# Mutating a nanobody against a MarR family regulator

The target is a putative MarR family transcriptional regulator from Eubacteriales, and the binder is a nanobody. Every structure and binding effect here is computed, not measured.

Target sequence: MNCTSGFKIALLIKEINSKINYKVTEELKNIGLTVPQITAIKFIAHRKKVTVSELSEEMSVTKATVSGILNRLENMNIIKRIRSNEDKRIVYIVFSDEGLSLAKDIKHIMNNCFENIFSNVSKEDLISIDNHLSSLLKVVEKHL

Starting nanobody: EVQLVESGGGLVQAGGSLRLSCVASGINLTSGLLAWYRQPPGNERDWVATIYKDIIFRADSVKGRFTVSRDNAKNTLYLQMNSLEPEDTATYYCWDRTNEIWGQGTLVTVSS

Here is the predicted structure of the unmutated complex.
């Protein structure tokens, strides 16, 4: 009676995550941005403004790598660099107006992608899945 | 009714140029995330370029050769293709990501 085990559940979680990430990656490629560029955009959106050093830490890559990513985003008019009025040695990365709008629309596109994945699932089944996954999360969190 | 119609395809020799048009009706192209795709014979659709307001993305394979533009007054998206190569032979589609609408496509054949 080992058809369902903790190990099988862990494998299902891994496979579900892999397939969802594949779908997200395909949607992002259709927009024309690379994964590192989207990752940078996500951190900038979360923080409103950031330095190169903060992005380097958040992304776990060198400042040179971050600077290359940001140069590409700046050339695309997605971000801009501004100097702090209070300390002119500090340069902040912020969205351009167009970049902020793009980031919001990307978020909406991704949300619609997830809703489409579950579009043939009844509301009752979605609630059941949510409840069971939330319970599973609590089980995992107790062992961290 | 929402519709996208591509035109401007045809036969062209390698090194030549073509400009494709995508005319929209029933939607406003100024608010959308718009793209060009192409489907080479016997292959899957490949992304070519995206335009969002003034932001333009292009696939590496067409960078420097293809340009995307928009005429808001004519509600038309353009793909200017220069320095065409036989590998650019495909049916070209425009796509409105926001409304998830495809055009019918226009065939481009690049001969050597």

Numbering is sequential along each chain and follows no antibody scheme.

The starting design sits across target helices and adjoining loops. Its framework residues Y37 and W47 meet target N30 and G32. From CDR2, T50, Y52 and K53 make hydrogen bonds, I55 and F57 rest on a mostly hydrophobic patch, and D54 lies near target E98. In CDR3, R97 forms a salt bridge with target E27.

## 1. T50A + Y52F

Briefly, what does T50A + Y52F do to binding? It is predicted to impair it.

Binder T50 hydrogen-bonds to the backbone of target I31, and Y52 to target D105 and the S101 backbone. Both mutations remove a hydroxyl, a plausible cost, but the variant cannot be placed reliably and neither is tested alone.

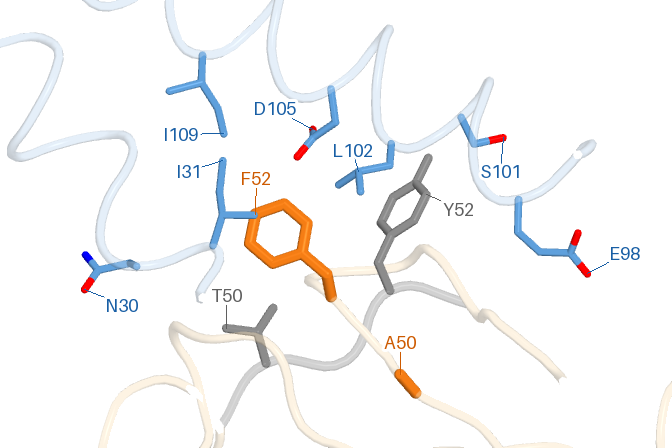
T50A + Y52F near target I31, S101 and D105, with old side chains gray, new ones orange and target residues blue. In every panel, a dashed line is a polar contact in that particular model; the description keeps to bonds found in a majority of the models.

## 2. Y52N

Imagine the running best, still the starting design, with only Y52N. How would its affinity compare? It is predicted to be lower.

Besides hydrogen bonding, the binder's tyrosine lies against target S101, L102 and D105. Asparagine is polar but probably too short to do both jobs, though no dependable pose confirms this.

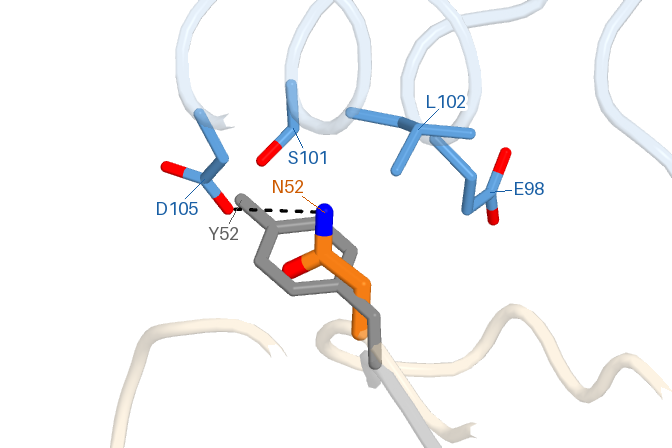
Y52N beside target S101, L102 and D105.

## 3. D54G + F57H

How is binding affected by D54G + F57H? Negatively, by prediction.

Glycine removes the binder's negative charge near target E98, while histidine puts a polar ring where F57 touches target L33, M76, I78 and L102. That greasy patch may dislike polarity, or glycine may loosen the loop. The uncertain pose leaves this open.

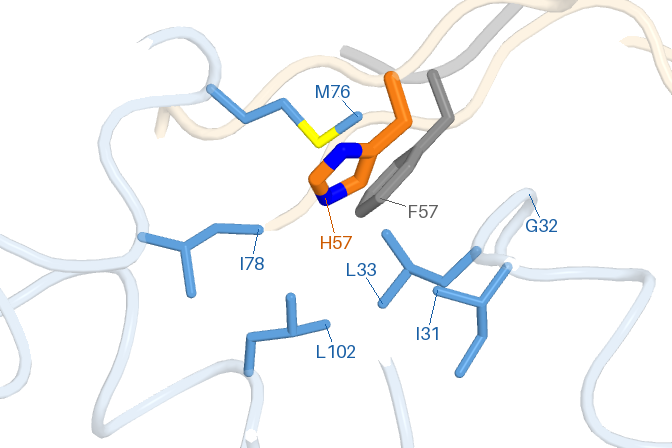
F57H among target L33, M76, I78 and L102.

## 4. Y52W + I55L

Could you tell me whether Y52W + I55L improves affinity? No, predicted affinity drops.

Tryptophan is bulkier than binder Y52 and lacks its hydroxyl. Leucine moves the branch point of binder I55, which fits against target I78, E98 and L102. Either could spoil the fit, and no trustworthy pose says which.

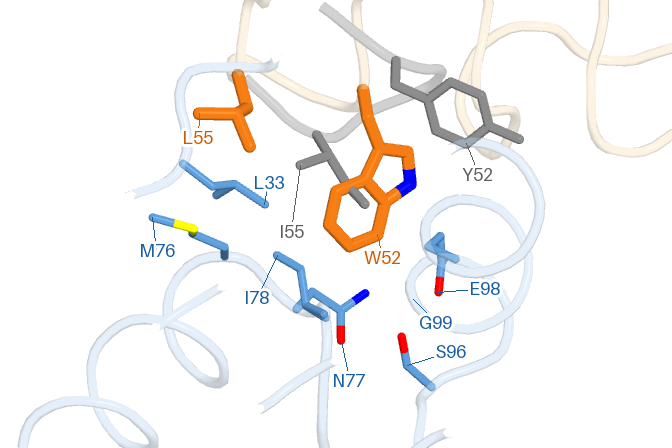
Y52W + I55L with target M76, N77, I78 and E98.

## 5. L33S + R97K

I wonder, how does L33S + R97K affect recognition of the target? In the prediction, it suffers.

Binder L33 only grazes target L102 and I109, and serine would shrink it further. Lysine keeps the charge that R97 offers target E27, but lacks arginine's broad, flat tip. With no settled pose, the cause is unclear.

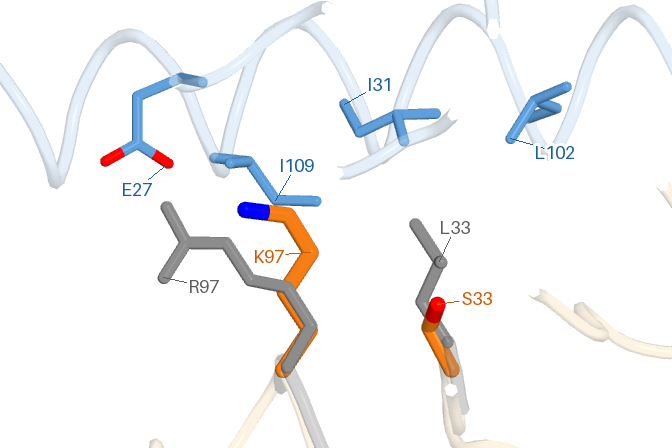
L33S + R97K laid onto the earlier pose, near target E27, L102 and I109.

## 6. Y52R + K53Y

Which direction does binding move with Y52R + K53Y? Downward, as modelled.

Arginine might seem a good partner for target D105, but it costs the binder the ring at 52. Tyrosine meanwhile replaces K53, which hydrogen-bonds to target S101. No convincing pose emerges to separate these effects.

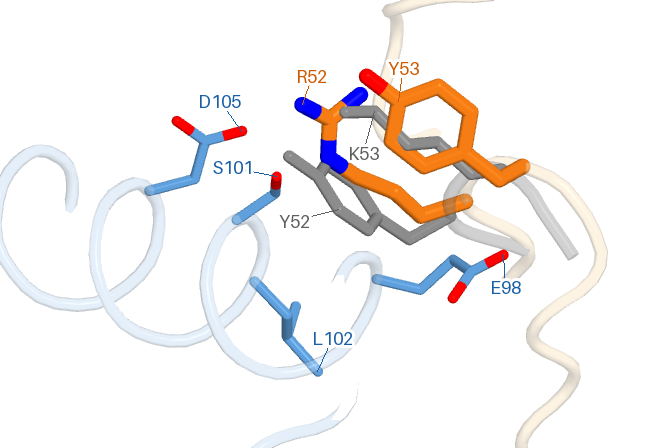
Y52R + K53Y laid onto the earlier pose, near target E98, S101 and D105.

## 7. T50Y

In short, what does T50Y do to binding? It is expected to impair it.

Binder T50 bonds to the target I31 backbone at close range. Tyrosine carries its hydroxyl much farther out and may crowd the site, although the variant's placement is too uncertain to tell.

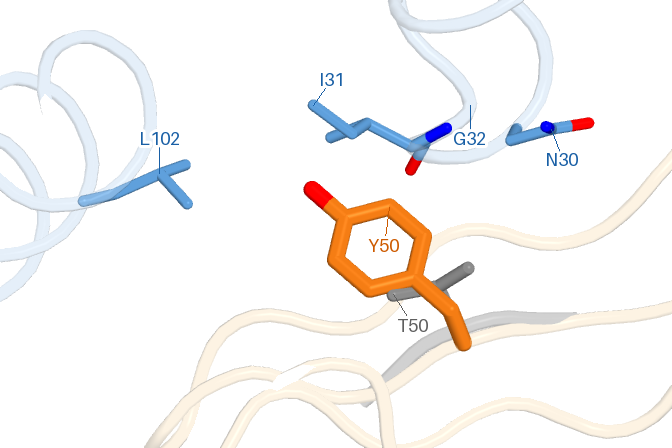
T50Y laid onto the earlier pose, near target N30, I31 and G32.

## 8. T98L

Suppose only T98L separates a variant from the running best. How would its affinity compare? It is predicted to be much higher.

Binder T98, in CDR3, has no lasting contact with the target. Leucine reaches target D105 and I109, and binder W47 gains a contact with target I31. The longer hydrophobic side chain probably covers helix surface that threonine leaves bare. This variant becomes the running best.

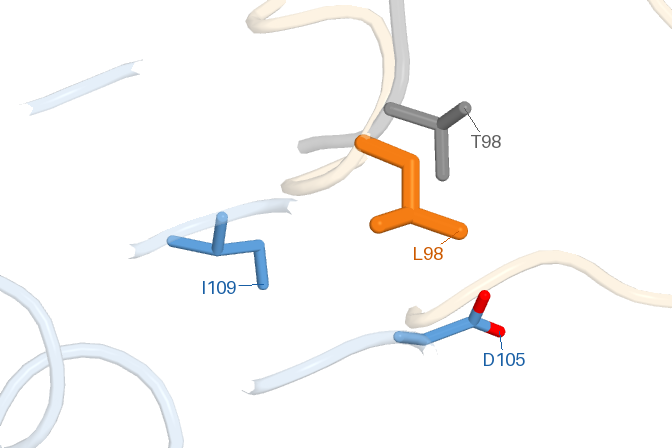
T98L beside target D105 and I109.

## 9. F57V

How does binding respond to F57V? Negatively, according to the prediction.

In the running best, binder F57 touches target G32, L33 and M76. Valine keeps G32 and M76 but loses L33, and binder R97 loses touch with target I31. Valine seems too short to span the patch.

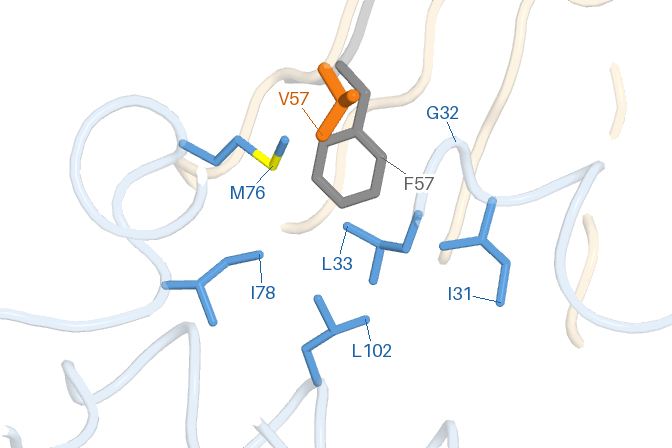
F57V near target G32, L33 and M76.

## 10. L29I + K53R

Would you tell me whether L29I + K53R improves affinity? Yes, predicted affinity improves.

Binder position 29, in CDR1, makes no steady contact before or after. R53, like lysine, rests on target E98 and hydrogen-bonds to S101. Elsewhere, binder R97 gains hydrogen bonds to target N30 and the E27 backbone, while binder D54 stops pressing on E98. The benefit may be indirect, and neither mutation can claim it alone. Both join the running best.

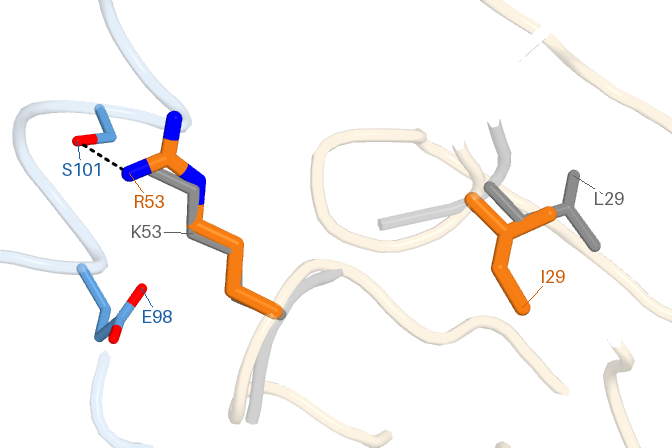
L29I + K53R, with target E98 and S101.

## 11. F57M + L98V

Can you help me understand what F57M + L98V does to recognition? It is predicted to suffer badly.

Methionine keeps target L33 and M76 but gives up I31 and G32. Valine at binder 98 loses both target D105 and I109, and binder L33, T50 and R97 each shed a contact. The shortening at 98 is a reasonable suspect given step 8, but methionine may contribute.

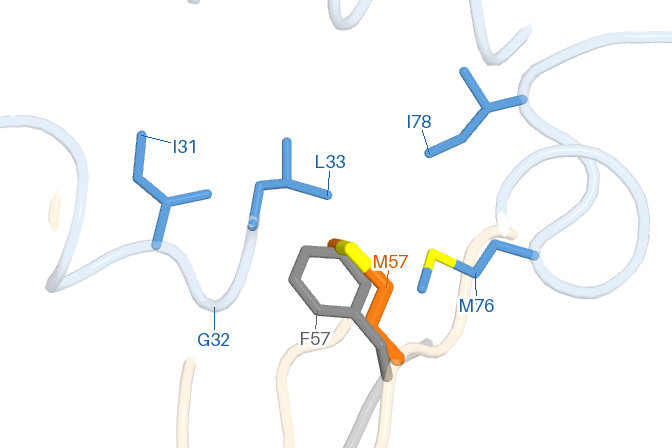
F57M near target I31, G32, L33 and M76.

## 12. D54A + L98G

Which way does binding go with D54A + L98G? Sharply downward, in the prediction.

Alanine removes the binder's like charge near target E98 and settles against that residue, but glycine abandons target D105 and I109. Binder Y37 gains a hydrogen bond to target N30, while binder L33, W47 and I55 lose contacts. Losing the leucine probably outweighs any electrostatic relief.

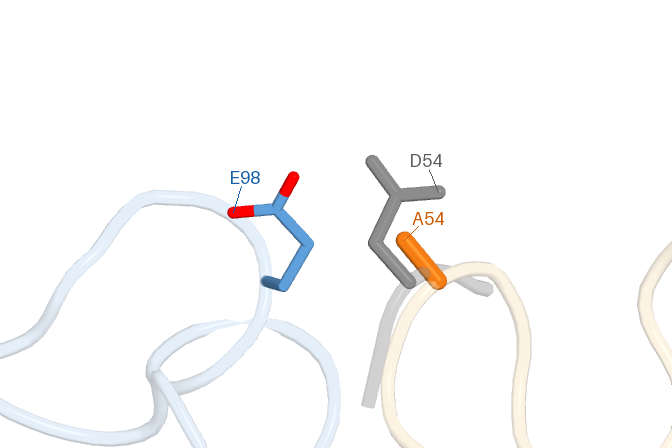
D54A beside target E98.

## 13. D54S + F57I

Briefly, what does D54S + F57I do to binding? It is predicted to improve it.

Where the binder's aspartate faces a like charge, serine hydrogen-bonds to target N77 and E98, and its backbone also bonds to E98. Isoleucine gives up target I31 and G32 but holds L33 and M76. Trading repulsion for hydrogen bonds is an appealing explanation, though the pair is not separated. Both are carried into the running best.

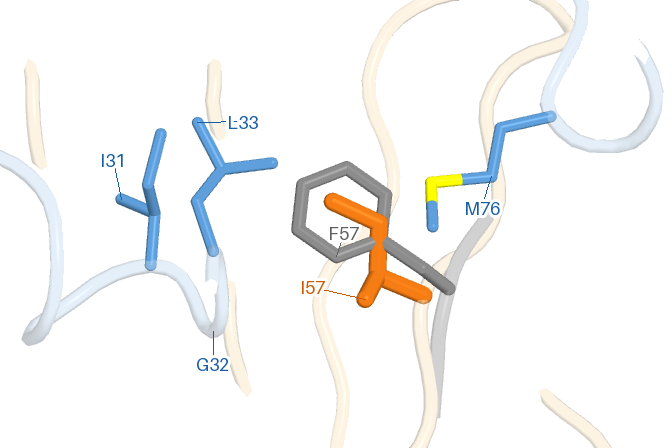
F57I near target I31, G32, L33 and M76.

## 14. Y52M

Picture the running best with just Y52M. How would its affinity compare? It is predicted to be far lower.

Methionine still touches target S101 and L102, but loses both of tyrosine's hydrogen bonds and all contact with D105. Binder L33 and I55 also let go of target L102 and N77, respectively. Hydrophobic bulk alone appears insufficient here.

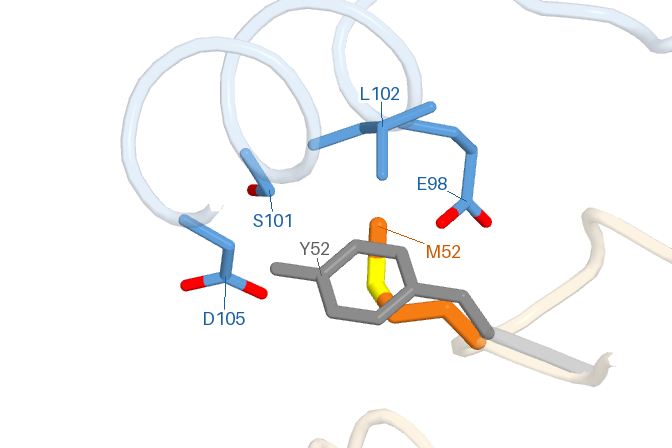
Y52M beside target S101, L102 and D105.

## 15. I57V

How is binding affected by I57V? Very negatively, as computed.

Removing one methyl group costs binder position 57 its contact with target L33, leaving only M76. Binder L33 also loses target L102, and R97 loses target I31. As in step 9, valine seems to fall short of the target's leucine.

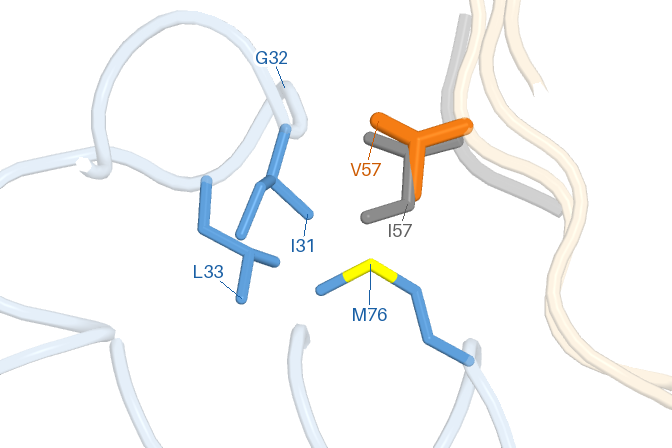
I57V near target L33 and M76.

## 16. I57W + R97H

May I ask whether I57W + R97H improves affinity? No, it is expected to drop.

Tryptophan keeps target L33 and M76, adds I31, G32 and L102, and hydrogen-bonds to the I31 and G32 backbones. Histidine stays against target N30 and I31 but loses the E27 salt bridge and the I109 contact. Binder L33 and T50 lose target I31, and S54 its bond to target N77. The missing salt bridge, or displacement by the large ring, may outweigh the added contacts.

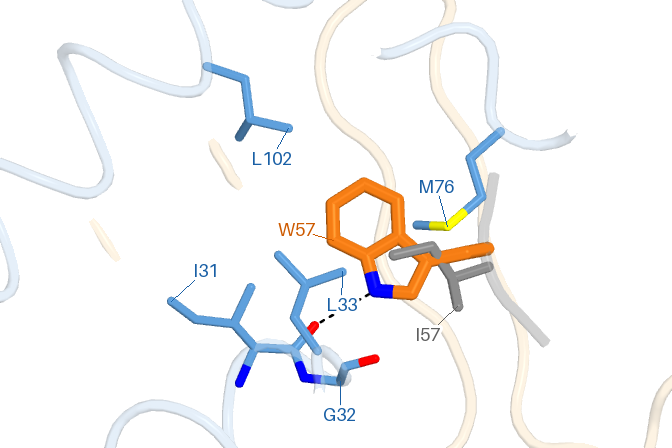
I57W among target I31, G32, L33, M76 and L102.

## 17. Y52E

I wonder, what does Y52E mean for recognition? It suffers greatly in the prediction.

Glutamate touches target S101 and L102 and hydrogen-bonds to S101, but it puts a negative charge beside D105, tyrosine's hydrogen-bond partner. Binder S54 also loses its backbone bond to target E98. Repulsion probably compounds the loss of the ring.

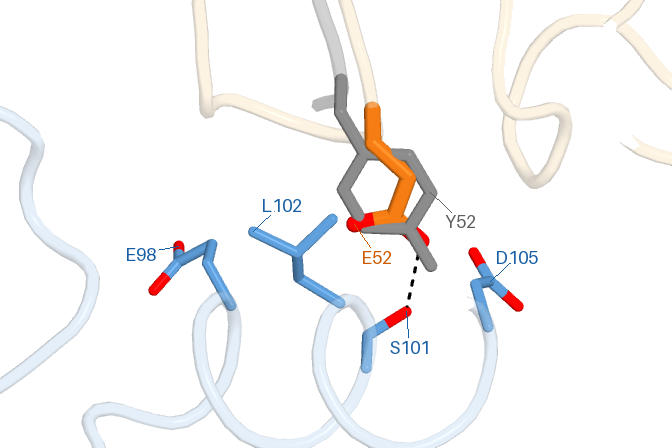
Y52E beside target S101, L102 and D105.

## What this target wants from a binder

The best design overall comes from step 13 and carries L29I + K53R + D54S + F57I + T98L. It is predicted to bind far better than the start, with moderate confidence in the modelled interface.

Final nanobody: EVQLVESGGGLVQAGGSLRLSCVASGINITSGLLAWYRQPPGNERDWVATIYRSIIIRADSVKGRFTVSRDNAKNTLYLQMNSLEPEDTATYYCWDRLNEIWGQGTLVTVSS

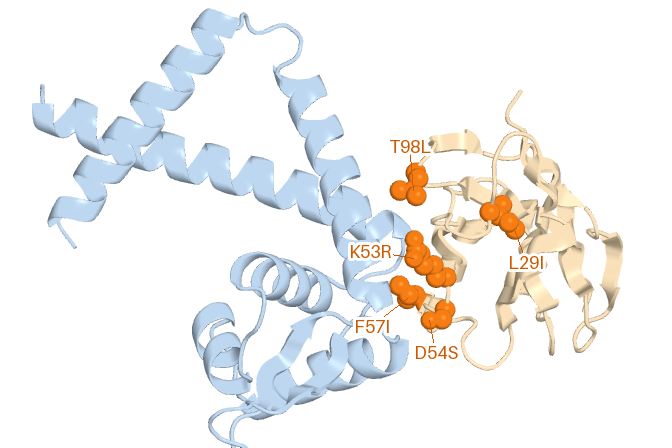
The whole final complex, with the target pale blue, the binder pale orange and side chains that differ from the start as orange spheres.

The predictions most clearly favor two binder residues. Leucine at 98 is long enough to reach target D105 and I109. Tyrosine at 52 combines a ring against target L102 with hydrogen bonds to S101 and D105, and every variant replacing it fares worse.

At binder 57, they favor a hydrophobic side chain that reaches both target L33 and M76, such as isoleucine or phenylalanine. With less certainty, since these are only tested in pairs, they favor a small hydrogen-bonding serine at 54 near target E98, arginine at 53, isoleucine at 55, and arginine at 97 facing target E27. Compact T50 appears to suit the target I31 backbone.

The predictions argue against valine at binder 57, short side chains at 98, a bulky ring at 50, and negative charges next to target D105 or, more tentatively, E98.